Biochemist: What surface of the target does the binder cover?

Structural biologist: It covers an exposed strand near the N-terminus, the loop that follows it, and the end of a nearby helix. The target is an alpha/beta fold hydrolase from Methanobrevibacter, possibly just one domain of it, and the binder is a nanobody. All structures here are modeled, and the effects on binding are estimates that no experiment has checked.

Biochemist: These are the sequences, numbered sequentially along each chain rather than by an antibody scheme.

Target: MKLNYVVEGKGEPLIFLHGLSDDLRYWEVLTSTLKKKYQVIRIDLRGHGESELGDDEITIDTYADDLKDLLDDLKIDAGNLIGFSLGGRCCNGFCNQISELCIFDCIDVNFCEMR

Starting nanobody: QVQLVESGGGPVEAGGSLRLSCAASGRTDGDYIMAWFRQAPGKEREFLSVLLSGNDYVSIADSVKGRFTMSRDPAKITVYLQMNGLKPEDTAVYYCAADVVVRVTYGRQDVSADDWGQGTQVTVSS

This is the structural model for those sequences.
């Protein structure tokens, strides 16, 4: 399964995960400034925007597996995951899967308290 | 704006090799995304390769995969295009590009850029 995504800018990776019924365009305004200092990756979650739904049962683990495959393809092993609503659940699920050696920061903007 | 200077072009016999270099100036250190393109006479500019320096990710166009490779100098903002097994159809002006956007839709990669070098001529004789 190949997700739709856009990579632009340079620096520390910031990966943006939209919410239910949205797509990667949700982040356009915010990332237009951030790409001057960061490598910005915006993705369409499975079954959203230009990303196919596929045949798998859709769970948080499914979204997390898709994200892992994308980050592996791009050779990104550290960075920041920024999620809204469904996207926040996906980034938390991903970080739980890679557990105690996780070098990704997960930011769920629904309950955003920066650490 | 970044200033890009390509070098290493020139005449070469078919089957030969060349290494192109592109040095970037006017911007401080840090990660970057840079790409190589070429334009043959009478044709549109063709994407060849892109490098994301932060993760050393490289994507090579299918038309040159296996013959061309892209790399970078770890000490300075310089990228290279190693071209092996050159053919007369590789004759073109080769451009280095910066301020790159990579978009993937349904597995199809589209690469665009806003900063370009002046280009270096590669001429492959038969």
């Amino acid at each position: 399964m190949k997700l739709n995504y856009v990579v632009e800018g340079k620096g520390e990776p910031l990966i943006f995960l939209h919410g239910l019924s949205d797509d990667l365009r949700y982040w356009e305004v915010l990332t237009s400034t951030l790409k001057k200092k960061y490598q910005v990756i915006r993705i369409d979650l499975r079954g959203h925007g230009e990303s196919e739904l596929g045949d798998d049962e859709i769970t948080i683990d499914t979204y997390a597996d898709d994200l892992k495959d994308l980050l592996d393809d791009l050779k990104i092993d550290a960075g920041n995951l920024i999620g809204f609503s469904l996207g926040g659940r996906c980034c938390n699920g991903f970080c739980n899967q890679i557990s105690e050696l996780c070098i990704f920061d997960c930011i769920d903007v629904n309950f955003c308290e920066m650490r | 704006q970044v200033q890009l200077v390509e070098s290493g072009g020139g005449p070469v016999e078919a089957g030969g090799s060349l290494r192109l270099s592109c040095a970037a100036s006017g911007r401080t250190d840090g990660d970057y995304i840079m790409a190589w393109f070429r334009q043959a006479p009478g044709k549109e500019r063709e994407f060849l390769s892109v490098l994301l320096s932060g993760n050393d990710y490289v994507s090579i166009a299918d038309s040159v995969k296996g013959r061309f490779t892209m790399s970078r100098d770890p000490a300075k903002i310089t990228v290279y295009l190693q071209m092996n097994g050159l053919k007369p159809e590789d004759t073109a002006v080769y451009y280095c590009a910066a301020d790159v956007v990579v978009r993937v839709t349904y597995g199809r990669q589209d690469v665009s850029a806003d900063d370009w070098g002046q280009g270096t001529q590669v001429t492959v004789s038969s």

We compare each design with the baseline, the best one so far. What does V101M in CDR3 do?

Structural biologist: Computed binding goes down. The binder's V101 rests against target E8, and with methionine the model finds no reliable pose. A long, flexible side chain may fit poorly there.

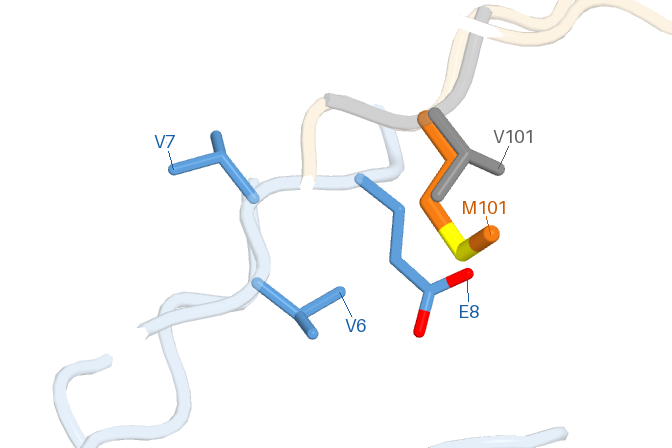
V101M beside target V6, V7 and E8, with the old side chain gray, the new one orange and target residues blue. Throughout, dashed lines are the polar contacts of just the one model drawn; a bond that most other predictions lack is treated as absent in the text.

Biochemist: And T105V, in the same loop?

Structural biologist: It underperforms in silico. T105 hydrogen-bonds to target N4 and lies against E50. Valine has a similar shape but lacks the hydroxyl, which may be why the complex becomes uncertain.

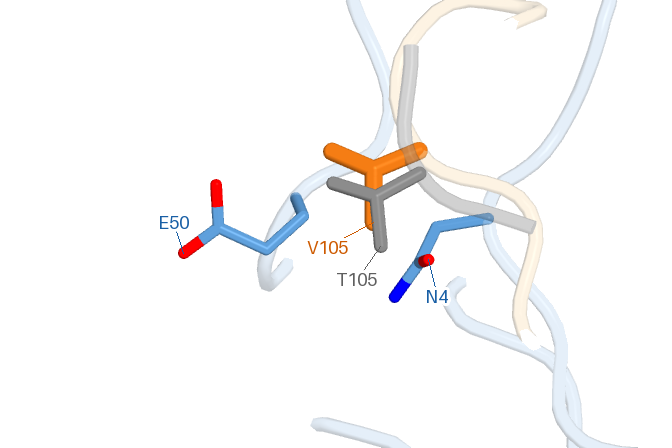
T105V with target N4 and E50.

Biochemist: What about V102E with V104T?

Structural biologist: That design is far less likely to bind, by the model, and has no dependable pose. In the baseline, V102 and V104 pair their backbones with target V7 and Y5, as neighboring strands do in a sheet, and V104 also leans on Y5. Polar replacements may suit those greasy neighbors poorly, though I can't separate the two mutations.

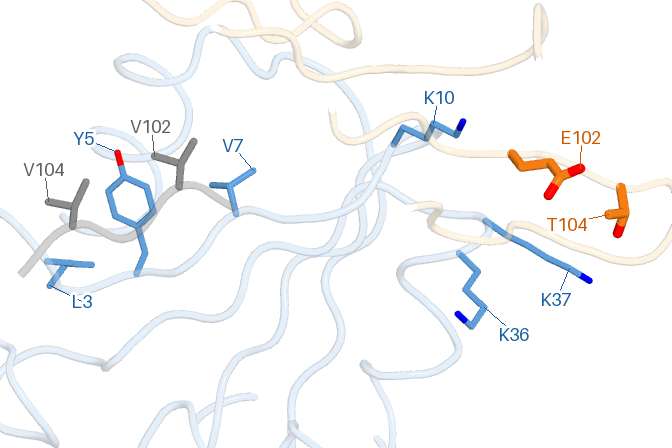
V102E and V104T laid onto the baseline pose, near target Y5 and V7.

Biochemist: How does D31I in CDR1 fare together with V102R?

Structural biologist: Computed binding falls sharply, and the binder cannot be placed with confidence. D31 sits against target G11 and loses its charge, while V102 gains one beside the hydrophobic target V7. Either change could be responsible.

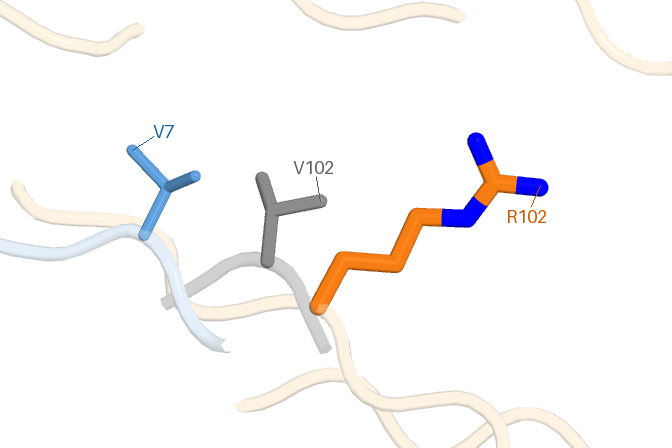
V102R laid onto the baseline pose beside target V7.

Biochemist: And D31E alone?

Structural biologist: It underperforms in silico, without a trustworthy pose. Glutamate keeps the charge but adds a carbon, so the spot beside target G11 may favor aspartate's shorter reach.

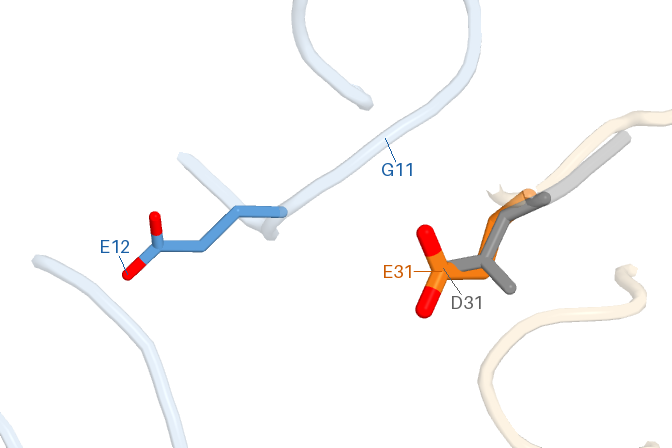
D31E next to target G11 and E12.

Biochemist: What happens with G107K in CDR3?

Structural biologist: By the model, it is less likely to bind. G107 only grazes target K2, and the lysine version has no settled position. Like charges may repel, or the loop may need glycine's flexibility.

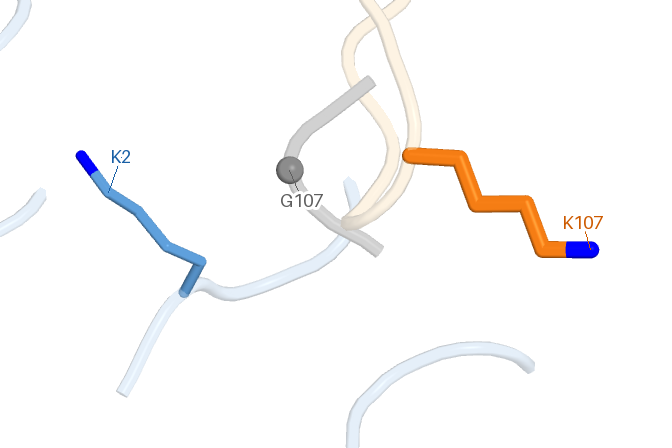
G107K laid onto the baseline pose near target K2.

Biochemist: And V101T?

Structural biologist: Computed binding goes up substantially, making this the new baseline. Threonine keeps valine's contact with target E8 and adds a hydrogen bond to it. Elsewhere, binder D31 gains a backbone bond with G11, Y32 meets K10, and I33 meets V7. Considering methionine's result too, I infer that this position suits a compact side chain that can donate a hydrogen bond to the carboxylate.

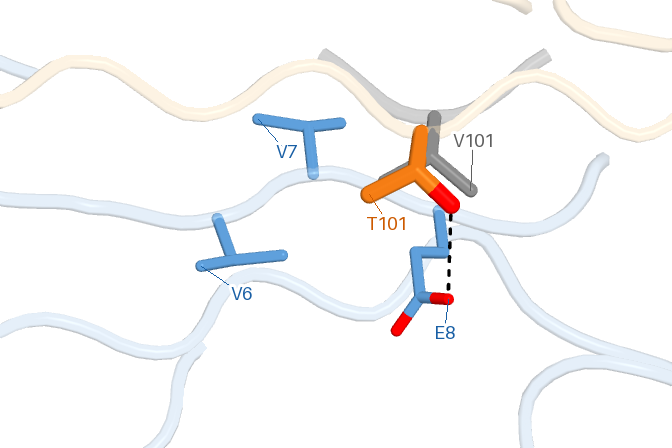
V101T alongside target V6, V7 and E8.

Biochemist: With T101 in place, what does S53E in CDR2 do?

Structural biologist: It underperforms by a wide margin in silico. S53 hydrogen-bonds to target Q39 and the backbone of G11. Glutamate trades those bonds for a salt bridge with K10, while binder D31 loses its bond to G11, I33 leaves Q39, and Y57 leaves D73. An exposed charge pair seems poor compensation for the serine's network.

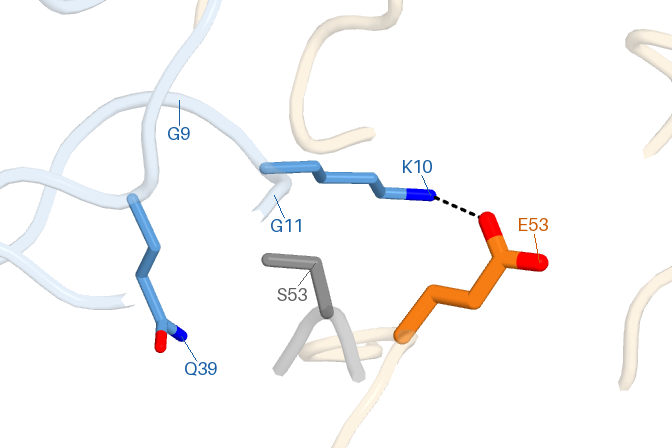
S53E among target G9, K10, G11 and Q39.

Biochemist: What about R103K plus Y106M in CDR3?

Structural biologist: The model makes that pair much less likely to bind. Lysine still touches target V6, but no longer sits close to the like-charged R42. Methionine gives up tyrosine's hydrogen bond to E50, instead touching E52 and bonding to N4 through its backbone. The three CDR1 contacts that arrived with T101 also vanish, suggesting a wider shift that I can't assign to either mutation.

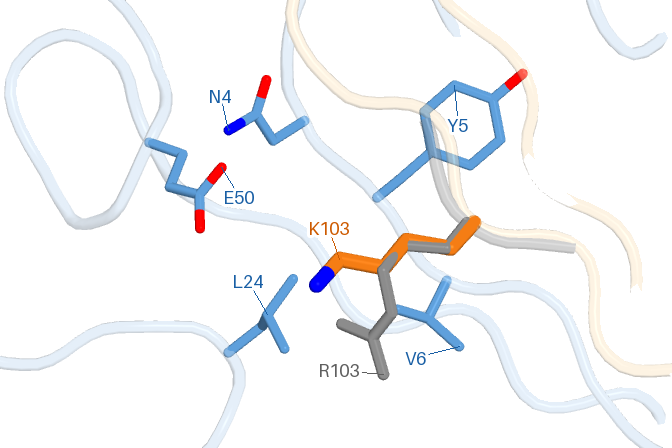
R103K with target N4, Y5, V6, L24 and E50.

Biochemist: And Y32G in CDR1 with Y106G?

Structural biologist: This design outperforms the baseline in silico and replaces it. Y32 lay against target K10, whereas glycine just skims G9 and K10. Position 106 loses its bond to E50 and has no lasting contact, D31 loses its backbone bond to G11, and I33 leaves G9 and Q39. The contacts don't explain the gain, but they do suggest that losing the E50 bond was not the whole problem with the previous pair.

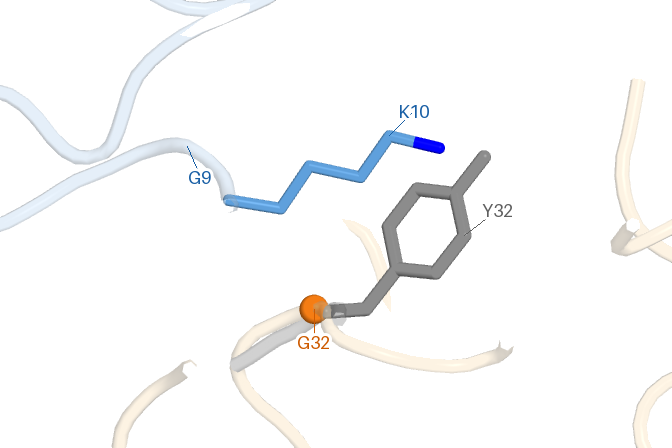
Y32G beside target G9 and K10.

Biochemist: Carrying both glycines forward, how do L52P in CDR2 and V102T fare?

Structural biologist: Computed binding drops steeply, with no convincing pose. L52 lightly brushes target V7, Q39 and L74, and V102 pairs with V7. Proline could distort the binder's backbone, or threonine could be too polar beside V7.

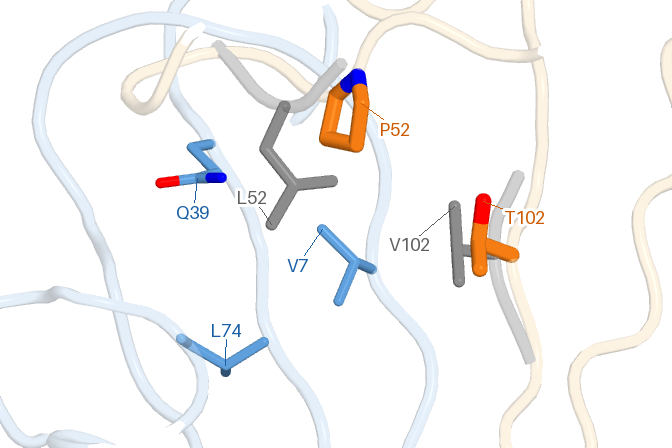
L52P and V102T near target V7, Q39 and L74.

Biochemist: What does D110H in CDR3 change?

Structural biologist: Computed binding stays about level. Neither residue makes lasting contact with the target, which fits that indifference. The baseline keeps aspartate.

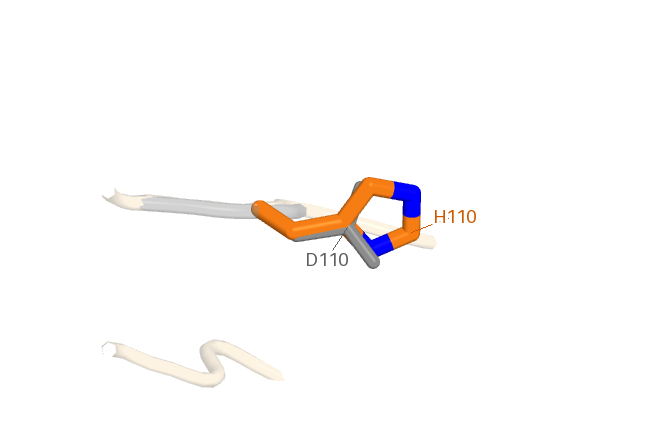
D110H, with no target residue close enough to draw.

Biochemist: And V104F?

Structural biologist: It performs about the same in silico, so valine stays. Phenylalanine preserves the backbone bond and side-chain contact with target Y5 and also reaches K2. There seems to be room for a ring, but no clear reward.

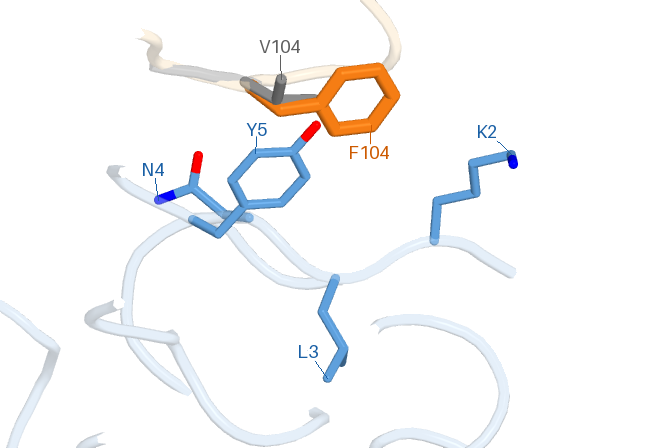
V104F beside target K2, L3, N4 and Y5.

Biochemist: How about G54D in CDR2 with V102Y?

Structural biologist: That design is more likely to bind, by the model, and becomes the baseline. G54 had no stable contact, whereas aspartate nestles against target K10 and G11 and hydrogen-bonds to the G11 backbone. Binder S53 gives up its contacts with those two residues and its backbone bond to Q39, while N55 gains a bond to Q39.

Y102 keeps the backbone pairing with target V7 and adds side-chain packing against Y5 and V7. A ring may cover that hydrophobic patch better than glutamate, arginine or threonine could. But every mutation at 102 comes with a partner, so the credit here belongs to the pair.

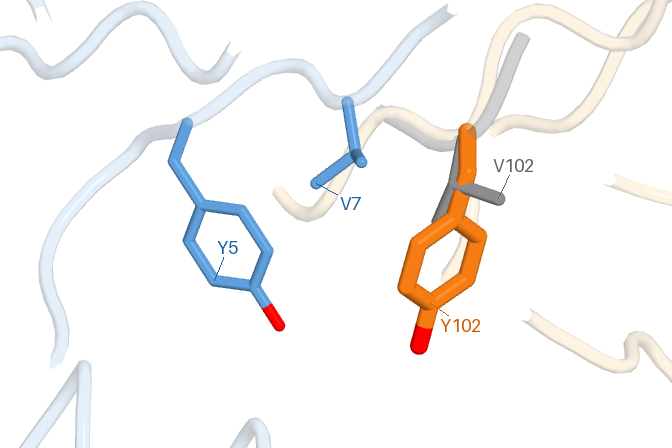
V102Y against target Y5 and V7.

Biochemist: From there, what do D54W and N55Y do?

Structural biologist: Computed binding goes down. Tryptophan loses the bond to target G11 and spreads across G11, E12 and P13. Tyrosine exchanges asparagine's bonds to Q39 and the L74 backbone for one to the A78 backbone, and touches P13 and I76. Binder D29 now meets K10, but D31 loses the salt bridge it has with K10 in the baseline. The rings apparently don't make up for the polar contacts they displace.

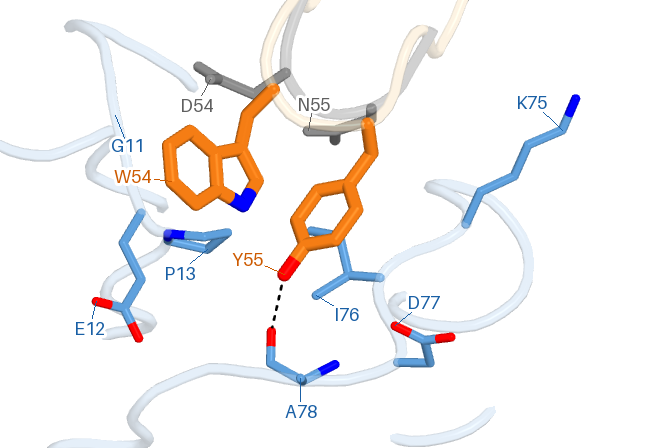
D54W and N55Y near target G11, E12, P13, I76 and A78.

Biochemist: And T28K in CDR1 with L52Y?

Structural biologist: It underperforms badly in silico. T28 bonds through its backbone to target K10, but lysine loses touch with the target, and binder R27 ends up near the like-charged K10. Tyrosine contacts V7 as leucine does, yet D54 leaves G11, Y57 leaves D73, and N55 loses Q39 while gaining a bond to the K75 backbone. Repulsion, crowding or both could be at work.

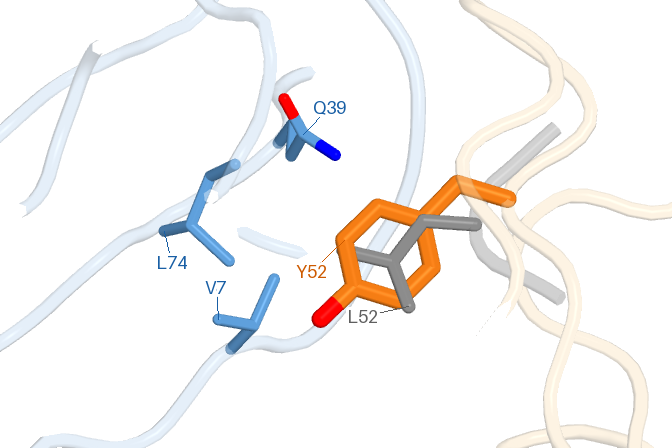
L52Y with target V7, Q39 and L74.

Biochemist: Which design is best overall?

Structural biologist: The one carrying Y32G, G54D, V101T, V102Y and Y106G. It far outperforms the start in silico, and its interface is predicted with confidence.

Final nanobody: QVQLVESGGGPVEAGGSLRLSCAASGRTDGDGIMAWFRQAPGKEREFLSVLLSDNDYVSIADSVKGRFTMSRDPAKITVYLQMNGLKPEDTAVYYCAADVTYRVTGGRQDVSADDWGQGTQVTVSS

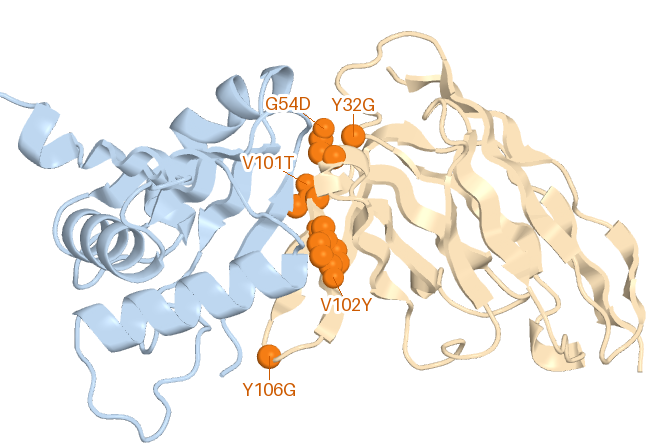
The whole final complex, with the target pale blue, the binder pale orange and side chains that differ from the start as orange spheres.

Biochemist: So what does this target want from a binder?

Structural biologist: The predictions favor a CDR3 that runs along the target's exposed strand, with the backbones of binder residues 102 and 104 paired to V7 and Y5. They favor threonine at 101 for target E8, the clearest single gain, and threonine at 105 for N4. Hydrophobic or aromatic side chains suit 102 and 104, and R103 lies against V6.

Around the target's K10 and G11 loop and Q39, they favor short polar residues at binder positions 28, 31 and 53 to 55, including D31 for its salt bridge with K10. Binder I33 and L52 cover V7, while Y57 rests on D73 and L74. The tyrosines at 32 and 106 appear dispensable when both become glycine.

The predictions argue against methionine at 101, valine at 105, glutamate at 31 or 53, and lysine at 107. Less certainly, because the mutations come in pairs, they also disfavor charge at 102, lysine at 28, proline or tyrosine at 52, and bulky rings at 54 and 55.